A nanobody against tellurite resistance protein TerB

The target is tellurite resistance protein TerB from Cytophagales, possibly a single domain of it.

Target sequence: MLDFQKKKQLGILVKIAMVDDEFADEERATIAKISSRYGATPQELEEIINSPTINESLAPMTMVEKMNFMMDCMLVILADNMVTSSEEYFARQIAGKLGFRQEVIAFLIENKEVERDQMRELMIPYLIPGH

Starting nanobody: EVQLQESGGGLVQAGGSLRLSCAASGSISSDNVMGWYRQAPGKQREVVAVIFPDGSTYYVDSVKGRFTISRDNAKNTVYLQMNSLKPEDTAVYYCNVIFPGPNPRAEWGKGTLVTVSS

Co-folded model of the target and the binder:
């Protein structure tokens, strides 16, 4: 079962996947995997997909939560190894709100093959101190 | 080619203090980000503190106000001053350095054990 913060995060991931009015099978499969890790039921995921939420506010997040969420955003964007300009722009806006330098998006795209635990460490220089 | 060596770990009672040091051999520039991480038994390694090239710092919430990261560029050394230690701070502590650029990488120390008894 999703807590409220994880529900907001999952809603944002769905918004990223749907930003170009396309919800490809690869993006859908990626979101399903992420939602399972968040503890969502299939019904909860379908409710989020079918409800065009306008709730974009993010609760305060720890440094690790920010990095994990940013990486999940990039998993969705890179689900088919192609990045649209709309997805990249939306990801940069999320990065700014989370307190990352905008360059983190290009970094994550360029280094998409890096294992998740290692990537979390390598993205630290892109954090803006005090945010 | 860069090697990191932590020191200063040990057994300490709750409320006590320890100072960890991490000396780097090889070329470290002021442009490198350095940090301290910890791994408790059965848990994932977590960031504790980071010091950036401009001297600004970042701390995990559970250690804010108790731990202080600092660096001495002349000695290629990063420090972690740990005050008001709690049993939940018990972990192996690792330092690292992150090299930026087109081939980004992190170099890690071997770790030093900190045990905080209640």
């Amino acid at each position: 079962m999703l807590d409220f913060q994880k529900k907001k995060q999952l809603g944002i991931l769905v918004k990223i996947a749907m930003v170009d009015d396309e919800f490809a099978d690869e993006e859908r499969a990626t979101i399903a995997k992420i939602s399972s890790r968040y503890g969502a039921t299939p019904q909860e995921l379908e409710e989020i997909i079918n409800s065009p939420t306008i709730n974009e506010s993010l609760a305060p997040m720890t440094m690790v939560e920010k990095m994990n969420f940013m990486m999940d955003c990039m998993l969705v964007i890179l689900a088919d190894n192609m990045v649209t300009s709309s997805e990249e722009y939306f990801a940069r806006q999320i990065a700014g709100k989370l307190g990352f330098r905008q360059e983190v998006i290009a970094f994550l795209i360029e280094n998409k093959e890096v294992e998740r635990d290692q990537m979390r460490e390598l993205m630290i220089p892109y954090l803006i101190p005090g945010h | 080619e860069v090697q990191l060596q932590e020191s200063g770990g040990g057994l300490v009672q709750a409320g006590g203090s320890l100072r960890l040091s991490c000396a780097a051999s090889g070329s470290i520039s002021s442009d490198n980000v350095m940090g301290w991480y910890r791994q408790a038994p059965g848990k994932q390694r977590e960031v504790v503190a980071v010091i950036f090239p401009d001297g600004s710092t970042y701390y995990v919430d559970s250690v804010k106000g108790r731990f202080t990261i600092s660096r001495d560029n002349a000695k290629n050394t990063v420090y972690l001053q740990m005050n008001s230690l709690k049993p939940e701070d018990t972990a192996v502590y690792y330092c690292n350095v992150i090299f930026p650029g087109p081939n980004p990488r992190a170099e890690w120390g071997k770790g030093t054990l900190v045990t905080v008894s209640s």

Every structure and every verdict on binding below is computed; nothing here has been measured in a laboratory.

Which better describes the I98V variant, a stronger binder than the starting nanobody or a weaker one? Position 98, counting sequentially along the chain, lies in CDR3.

A weaker one, by prediction. In the starting design, the binder's Ile98 packs against the target's Ile124 and Pro125. Val98 keeps Pro125 and reaches Leu122, but loses Ile124. Elsewhere, the binder's Phe52 gains Leu127 and its Tyr58 gains a hydrogen bond to the backbone of Ile128, yet these do not rescue the variant. Valine is smaller than isoleucine, so it probably fills this greasy site less well. The starting design remains the incumbent.

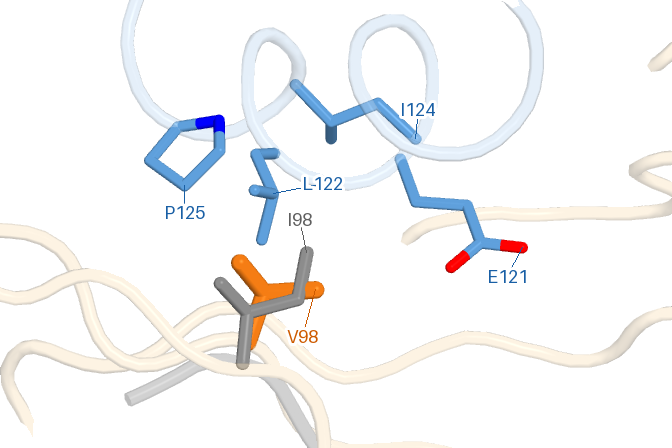
I98V, with the old side chain in gray, the new one in orange, and the target's Glu121, Leu122, Ile124 and Pro125 in blue. Throughout, dashed lines are the polar contacts of just the one model drawn; only those that persist from model to model count as bonds in the text.

May I ask you to tell me whether the F52R variant binds the target less or more avidly than the incumbent? Position 52 is in CDR2.

Less avidly, the model expects. Phe52 rests on the target's Ile124, Pro125 and Pro129, all nonpolar. With Arg52, the prediction settles on no dependable placement, so there are no new contacts to compare. A likely reason is that a charged side chain is poorly suited to a hydrophobic patch. The incumbent keeps Phe52.

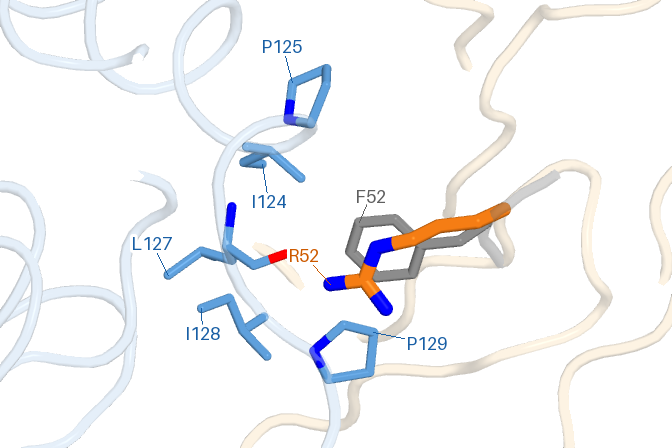
F52R laid onto the earlier design's pose, with the target's Ile124, Pro125, Leu127, Ile128 and Pro129.

Consider A106W, in CDR3. Does it raise, lower, or preserve binding to the target?

It lowers it, and by a large margin in the predictions. Ala106 makes only slight contact with the target's Leu122, and the tryptophan variant has no reliable predicted pose. The indole is far bulkier than alanine's methyl group, so crowding is a plausible cause, though without a trusted pose it cannot be checked. The replacement is dropped.

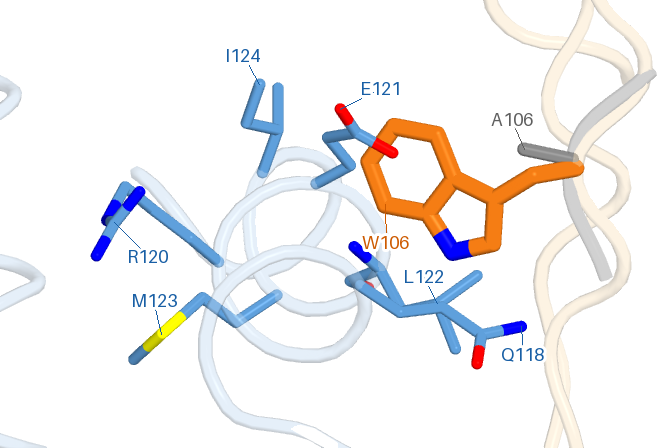
A106W laid onto the earlier design's pose, with the target's Gln118, Arg120, Glu121, Leu122, Met123 and Ile124.

True or false: R105P, also in CDR3, strengthens binding to the target.

False; binding is predicted to get weaker. Arg105 only grazes the target's Leu122, and the proline variant yields no pose worth trusting. The replacement removes a positive charge, which may matter here even though the contacts show little of its role. Arg105 stays.

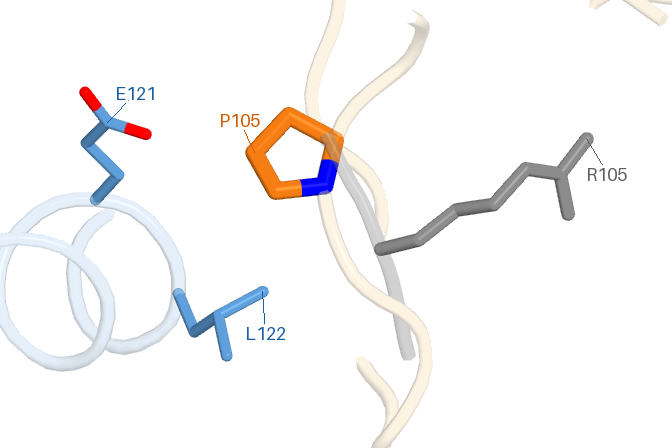
R105P, with the target's Glu121 and Leu122.

Which better describes the F52V variant, back in CDR2: a stronger binder than the incumbent, or a weaker one?

A much weaker one, as modelled. Phe52 again starts out packed on the target's Ile124, Pro125 and Pro129, while Val52 comes with no confident placement. Valine is hydrophobic, so greasiness alone does not seem to be enough; it is also much smaller than phenylalanine and has no aromatic ring. The incumbent is unchanged.

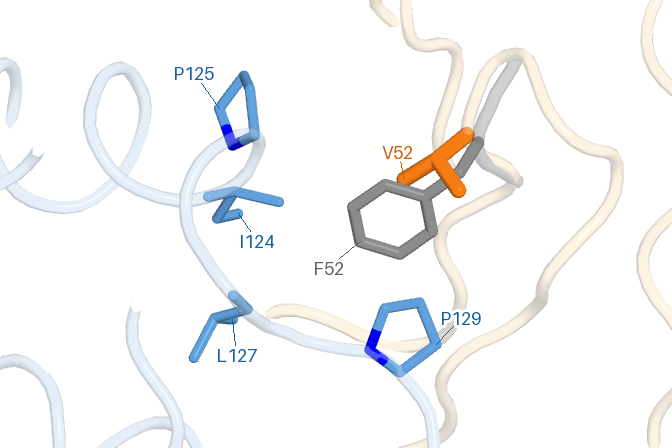
F52V laid onto the earlier design's pose, with the target's Ile124, Pro125, Leu127 and Pro129.

Does the F52H variant bind the target less or more avidly than the incumbent, may I ask?

Far less avidly, according to the predictions. Histidine offers an aromatic ring in place of phenylalanine's, but once more no dependable pose emerges against Ile124, Pro125 and Pro129. Its ring is smaller and more polar, which probably suits these nonpolar target residues badly. Phe52 is retained.

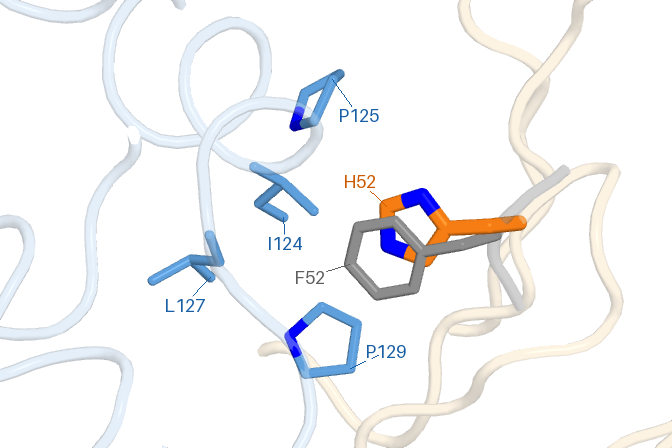
F52H laid onto the earlier design's pose, with the target's Ile124, Pro125, Leu127 and Pro129.

Consider P102R, in CDR3. Does it raise, lower, or preserve binding?

It raises it, in the model's estimate. The contacts do not say why: neither Pro102 nor Arg102 holds any steady contact with the target, and the binder's framework Tyr37 even loses its packing on the target's Ile124. Arg102 is carried forward in a new incumbent, with the reason left open.

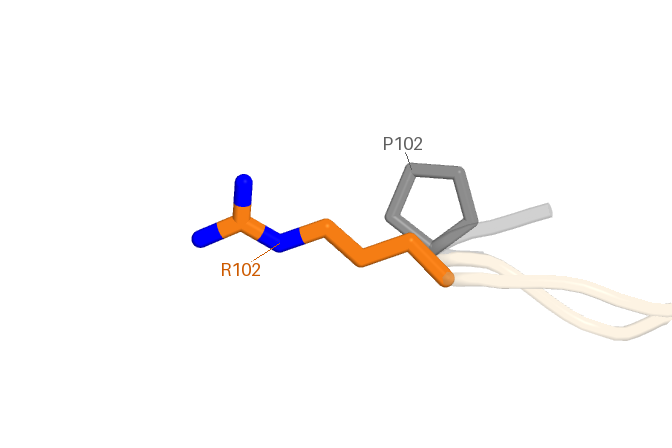
P102R, with no target residue close enough to be drawn.

True or false: R105V strengthens binding to the target.

False; binding is predicted to become far weaker. Val105 loses the light touch that Arg105 has on the target's Leu122. The binder's Phe52 also gives up Ile124. Against this, Tyr37 regains Ile124, Pro104 packs on Tyr126, and the backbone of Gly101 forms a hydrogen bond to Tyr126. These gains evidently do not compensate. As with R105P, a positive charge disappears, and its loss may be part of the cause. The incumbent keeps Arg105.

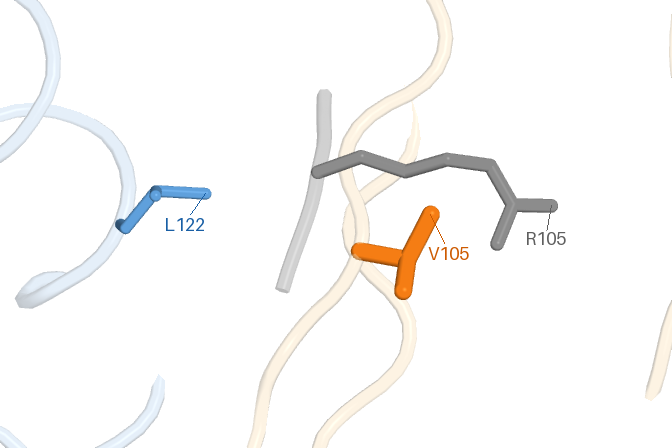
R105V, with the target's Leu122.

Which better describes the G101I variant, changed in CDR3: a stronger binder than the incumbent, or a weaker one?

A much weaker one, the predictions say. Gly101 lightly touches the target's Phe107 and Tyr126; Ile101 touches only Tyr126, and just as lightly. The binder's Tyr58 gains packing on Leu127, without rescuing the variant. Glycine has no side chain, so a bulky one may be hard to accommodate at this point in the loop. Gly101 stays.

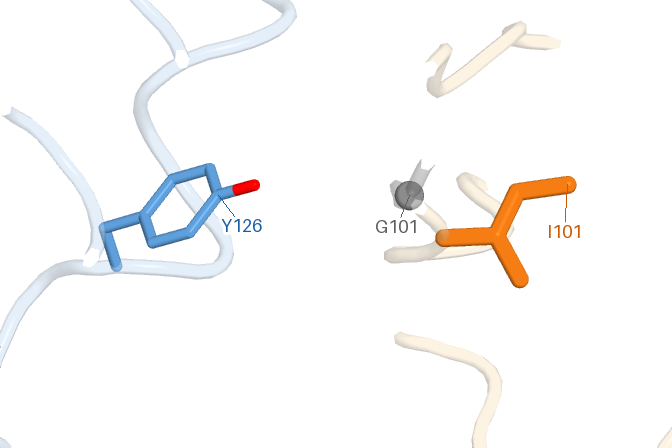
G101I, with the target's Tyr126.

May I ask whether I98L makes the nanobody bind less or more avidly than the incumbent?

Neither: the two are predicted to bind about equally. In the incumbent, Ile98 packs on the target's Leu122, Ile124 and Pro125. Leu98 keeps Ile124 and Pro125 but not Leu122. Leucine and isoleucine are equally large and similarly greasy, which fits the even result, whereas the smaller valine is predicted to do worse here. With no gain to carry forward, Ile98 remains.

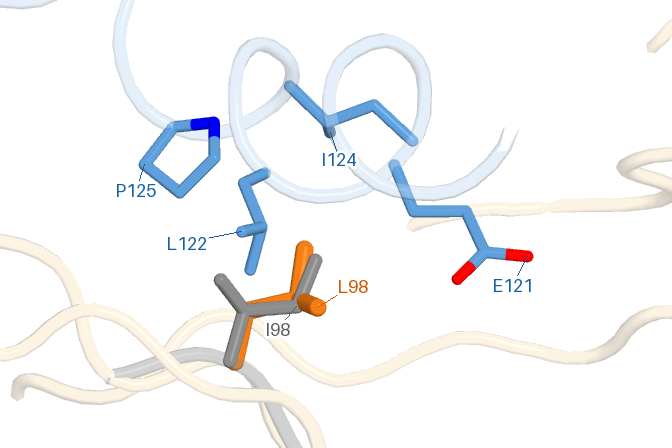
I98L, with the target's Glu121, Leu122, Ile124 and Pro125.

Consider Y58L, in CDR2. Does it raise, lower, or preserve binding to the target?

It raises it, by prediction. Tyr58 packs on the target's Met63 alone, while Leu58 packs on Met63, Leu127 and Pro129. Nearby, the binder's Phe52 exchanges Ile124 for Pro125. An aliphatic side chain without tyrosine's polar hydroxyl probably suits these nonpolar neighbors. The new incumbent carries Leu58 along with Arg102.

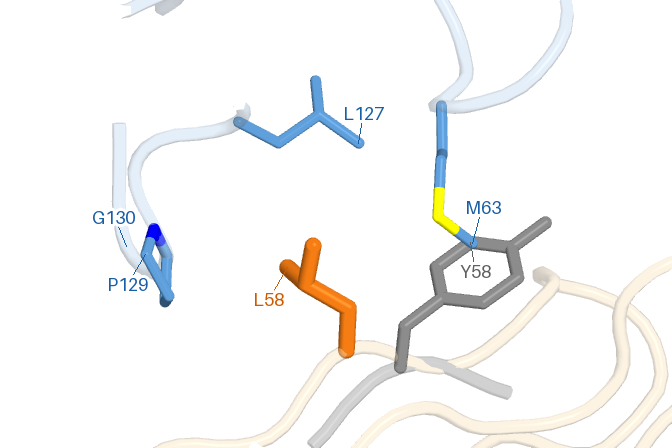
Y58L, with the target's Met63, Leu127, Pro129 and Gly130.

True or false: V33A, L58Y and P104A, made together in CDR1, CDR2 and CDR3, strengthen binding to the target.

False; binding is predicted to be far weaker. Ala33 still packs on the target's Pro125. Tyr58 falls back to Met63 alone, giving up Leu127 and Pro129. Ala104 keeps Phe107 but trades Asn111 for Leu122. Phe52 regains Ile124 and Ile98 gains Leu122, to no overall benefit. L58Y simply undoes the previous improvement, so it probably accounts for some of the loss; the shares of V33A and P104A cannot be separated. All three are set aside.

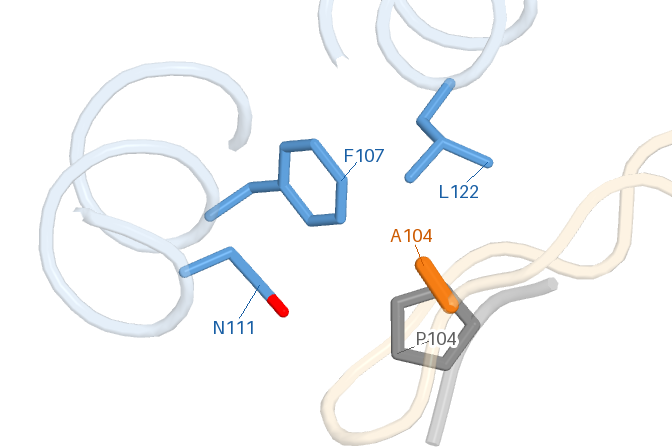
P104A, from the triple variant, with the target's Phe107, Asn111 and Leu122.

Which better describes the F52T variant: a stronger binder than the incumbent, or a weaker one?

A much weaker one, as computed. Phe52 packs on the target's Pro125 and Pro129, and Thr52 holds no steady contact at all. The binder's framework Val47 picks up Ile124, which does not make up for it. Threonine is small and partly polar, so it likely leaves this hydrophobic site poorly filled. Phe52 remains.

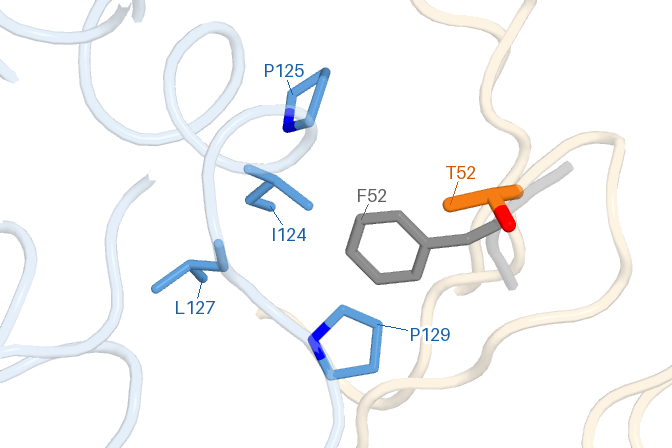
F52T, with the target's Ile124, Pro125, Leu127 and Pro129.

May I ask whether R102P, which restores the original residue in CDR3, makes binding less or more avid than the incumbent's?

Neither; avidity is predicted to be about equal. Arg102 has no steady contact, and Pro102 merely brushes the target's Asn111. This casts doubt on how much Arg102 contributes now that Leu58 is present, and the contacts do not settle the matter. The incumbent keeps Arg102.

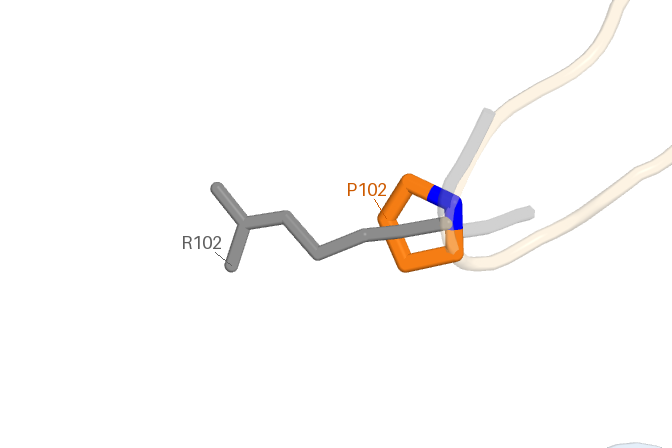
R102P, with no target residue close enough to be drawn.

Consider F52W, L58M and P100V, made together, the first two in CDR2 and the third in CDR3. Do they raise, lower, or preserve binding?

They raise it, the predictions indicate. Trp52 keeps the target's Pro125 and Pro129, adds Ile124 and Leu127, and its side chain forms a hydrogen bond to the backbone of Pro125. Met58 holds the same three residues as Leu58: Met63, Leu127 and Pro129. Val100 packs on Pro125, where Pro100 had no steady contact, and Ile98 gains Leu122. Tryptophan's large aromatic surface may well help, but the replacements arrive together and none can claim the credit alone. All three join Arg102 in the new incumbent.

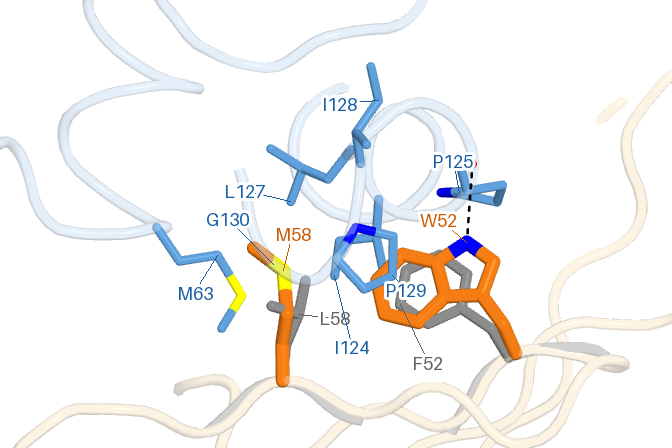
F52W and L58M, with the target's Met63, Ile124, Pro125, Leu127, Ile128, Pro129 and Gly130.

True or false: Y59F, in CDR2, strengthens binding to the target.

False; binding is predicted to be essentially unchanged. Tyr59 and Phe59 each make only a faint contact with the target's Met63. The replacement removes just a hydroxyl group, which seems to matter little here. The incumbent keeps Tyr59.

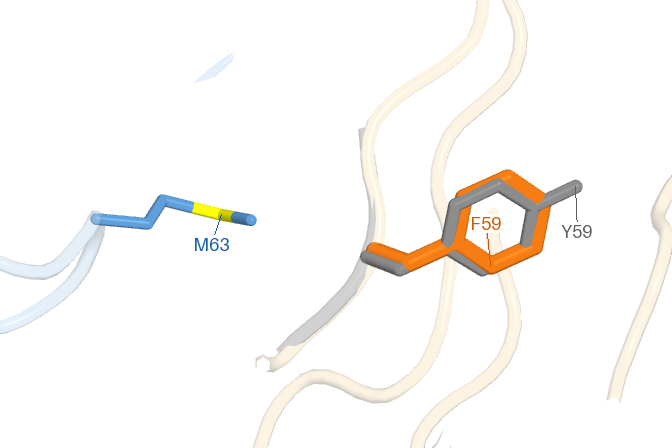
Y59F, with the target's Met63.

The best design is therefore the incumbent carrying F52W, Y58M, P100V and P102R relative to the start, and it is predicted to bind far more strongly than the starting nanobody.

Best design: EVQLQESGGGLVQAGGSLRLSCAASGSISSDNVMGWYRQAPGKQREVVAVIWPDGSTMYVDSVKGRFTISRDNAKNTVYLQMNSLKPEDTAVYYCNVIFVGRNPRAEWGKGTLVTVSS

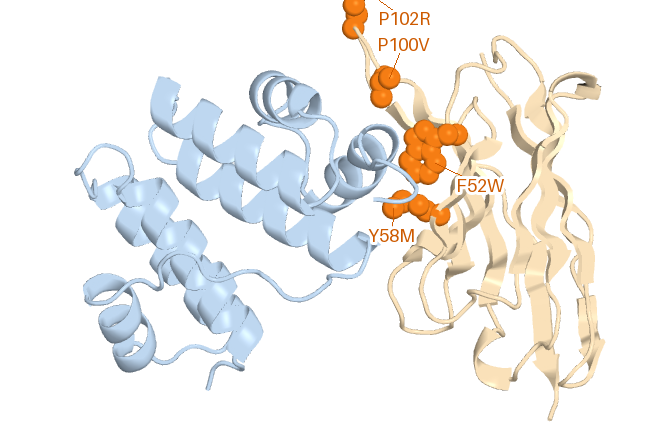
The whole final complex, with the target in pale blue, the binder in pale orange, and the side chains that differ from the start as orange spheres.

What does this target want from a binder? The predictions favor broad hydrophobic cover over the target's Met63, Leu122, Ile124, Pro125, Leu127 and Pro129. Position 52 matters most clearly: it calls for a large, nonpolar aromatic side chain. Phenylalanine serves, and tryptophan appears in the best design, though its own share is unproven. Arginine, histidine, valine and threonine are all predicted to fail there. Position 58 favors a flexible aliphatic side chain, leucine or methionine, over tyrosine. Position 98 favors isoleucine or leucine over the smaller valine. Valine at position 100 comes with added contact to Pro125, but is never tested alone.

In the rest of CDR3, the predictions favor keeping Gly101, Arg105 and Ala106, and avoiding bulk at 101 and 106 or the loss of arginine at 105. Position 102 is tolerant, and its benefit is uncertain. At the edge of the patch, the binder's Arg45 forms a salt bridge with the target's Glu121, and Trp108 packs on the same residue. Neither is varied here, so keeping both is a sensible precaution rather than a tested lesson.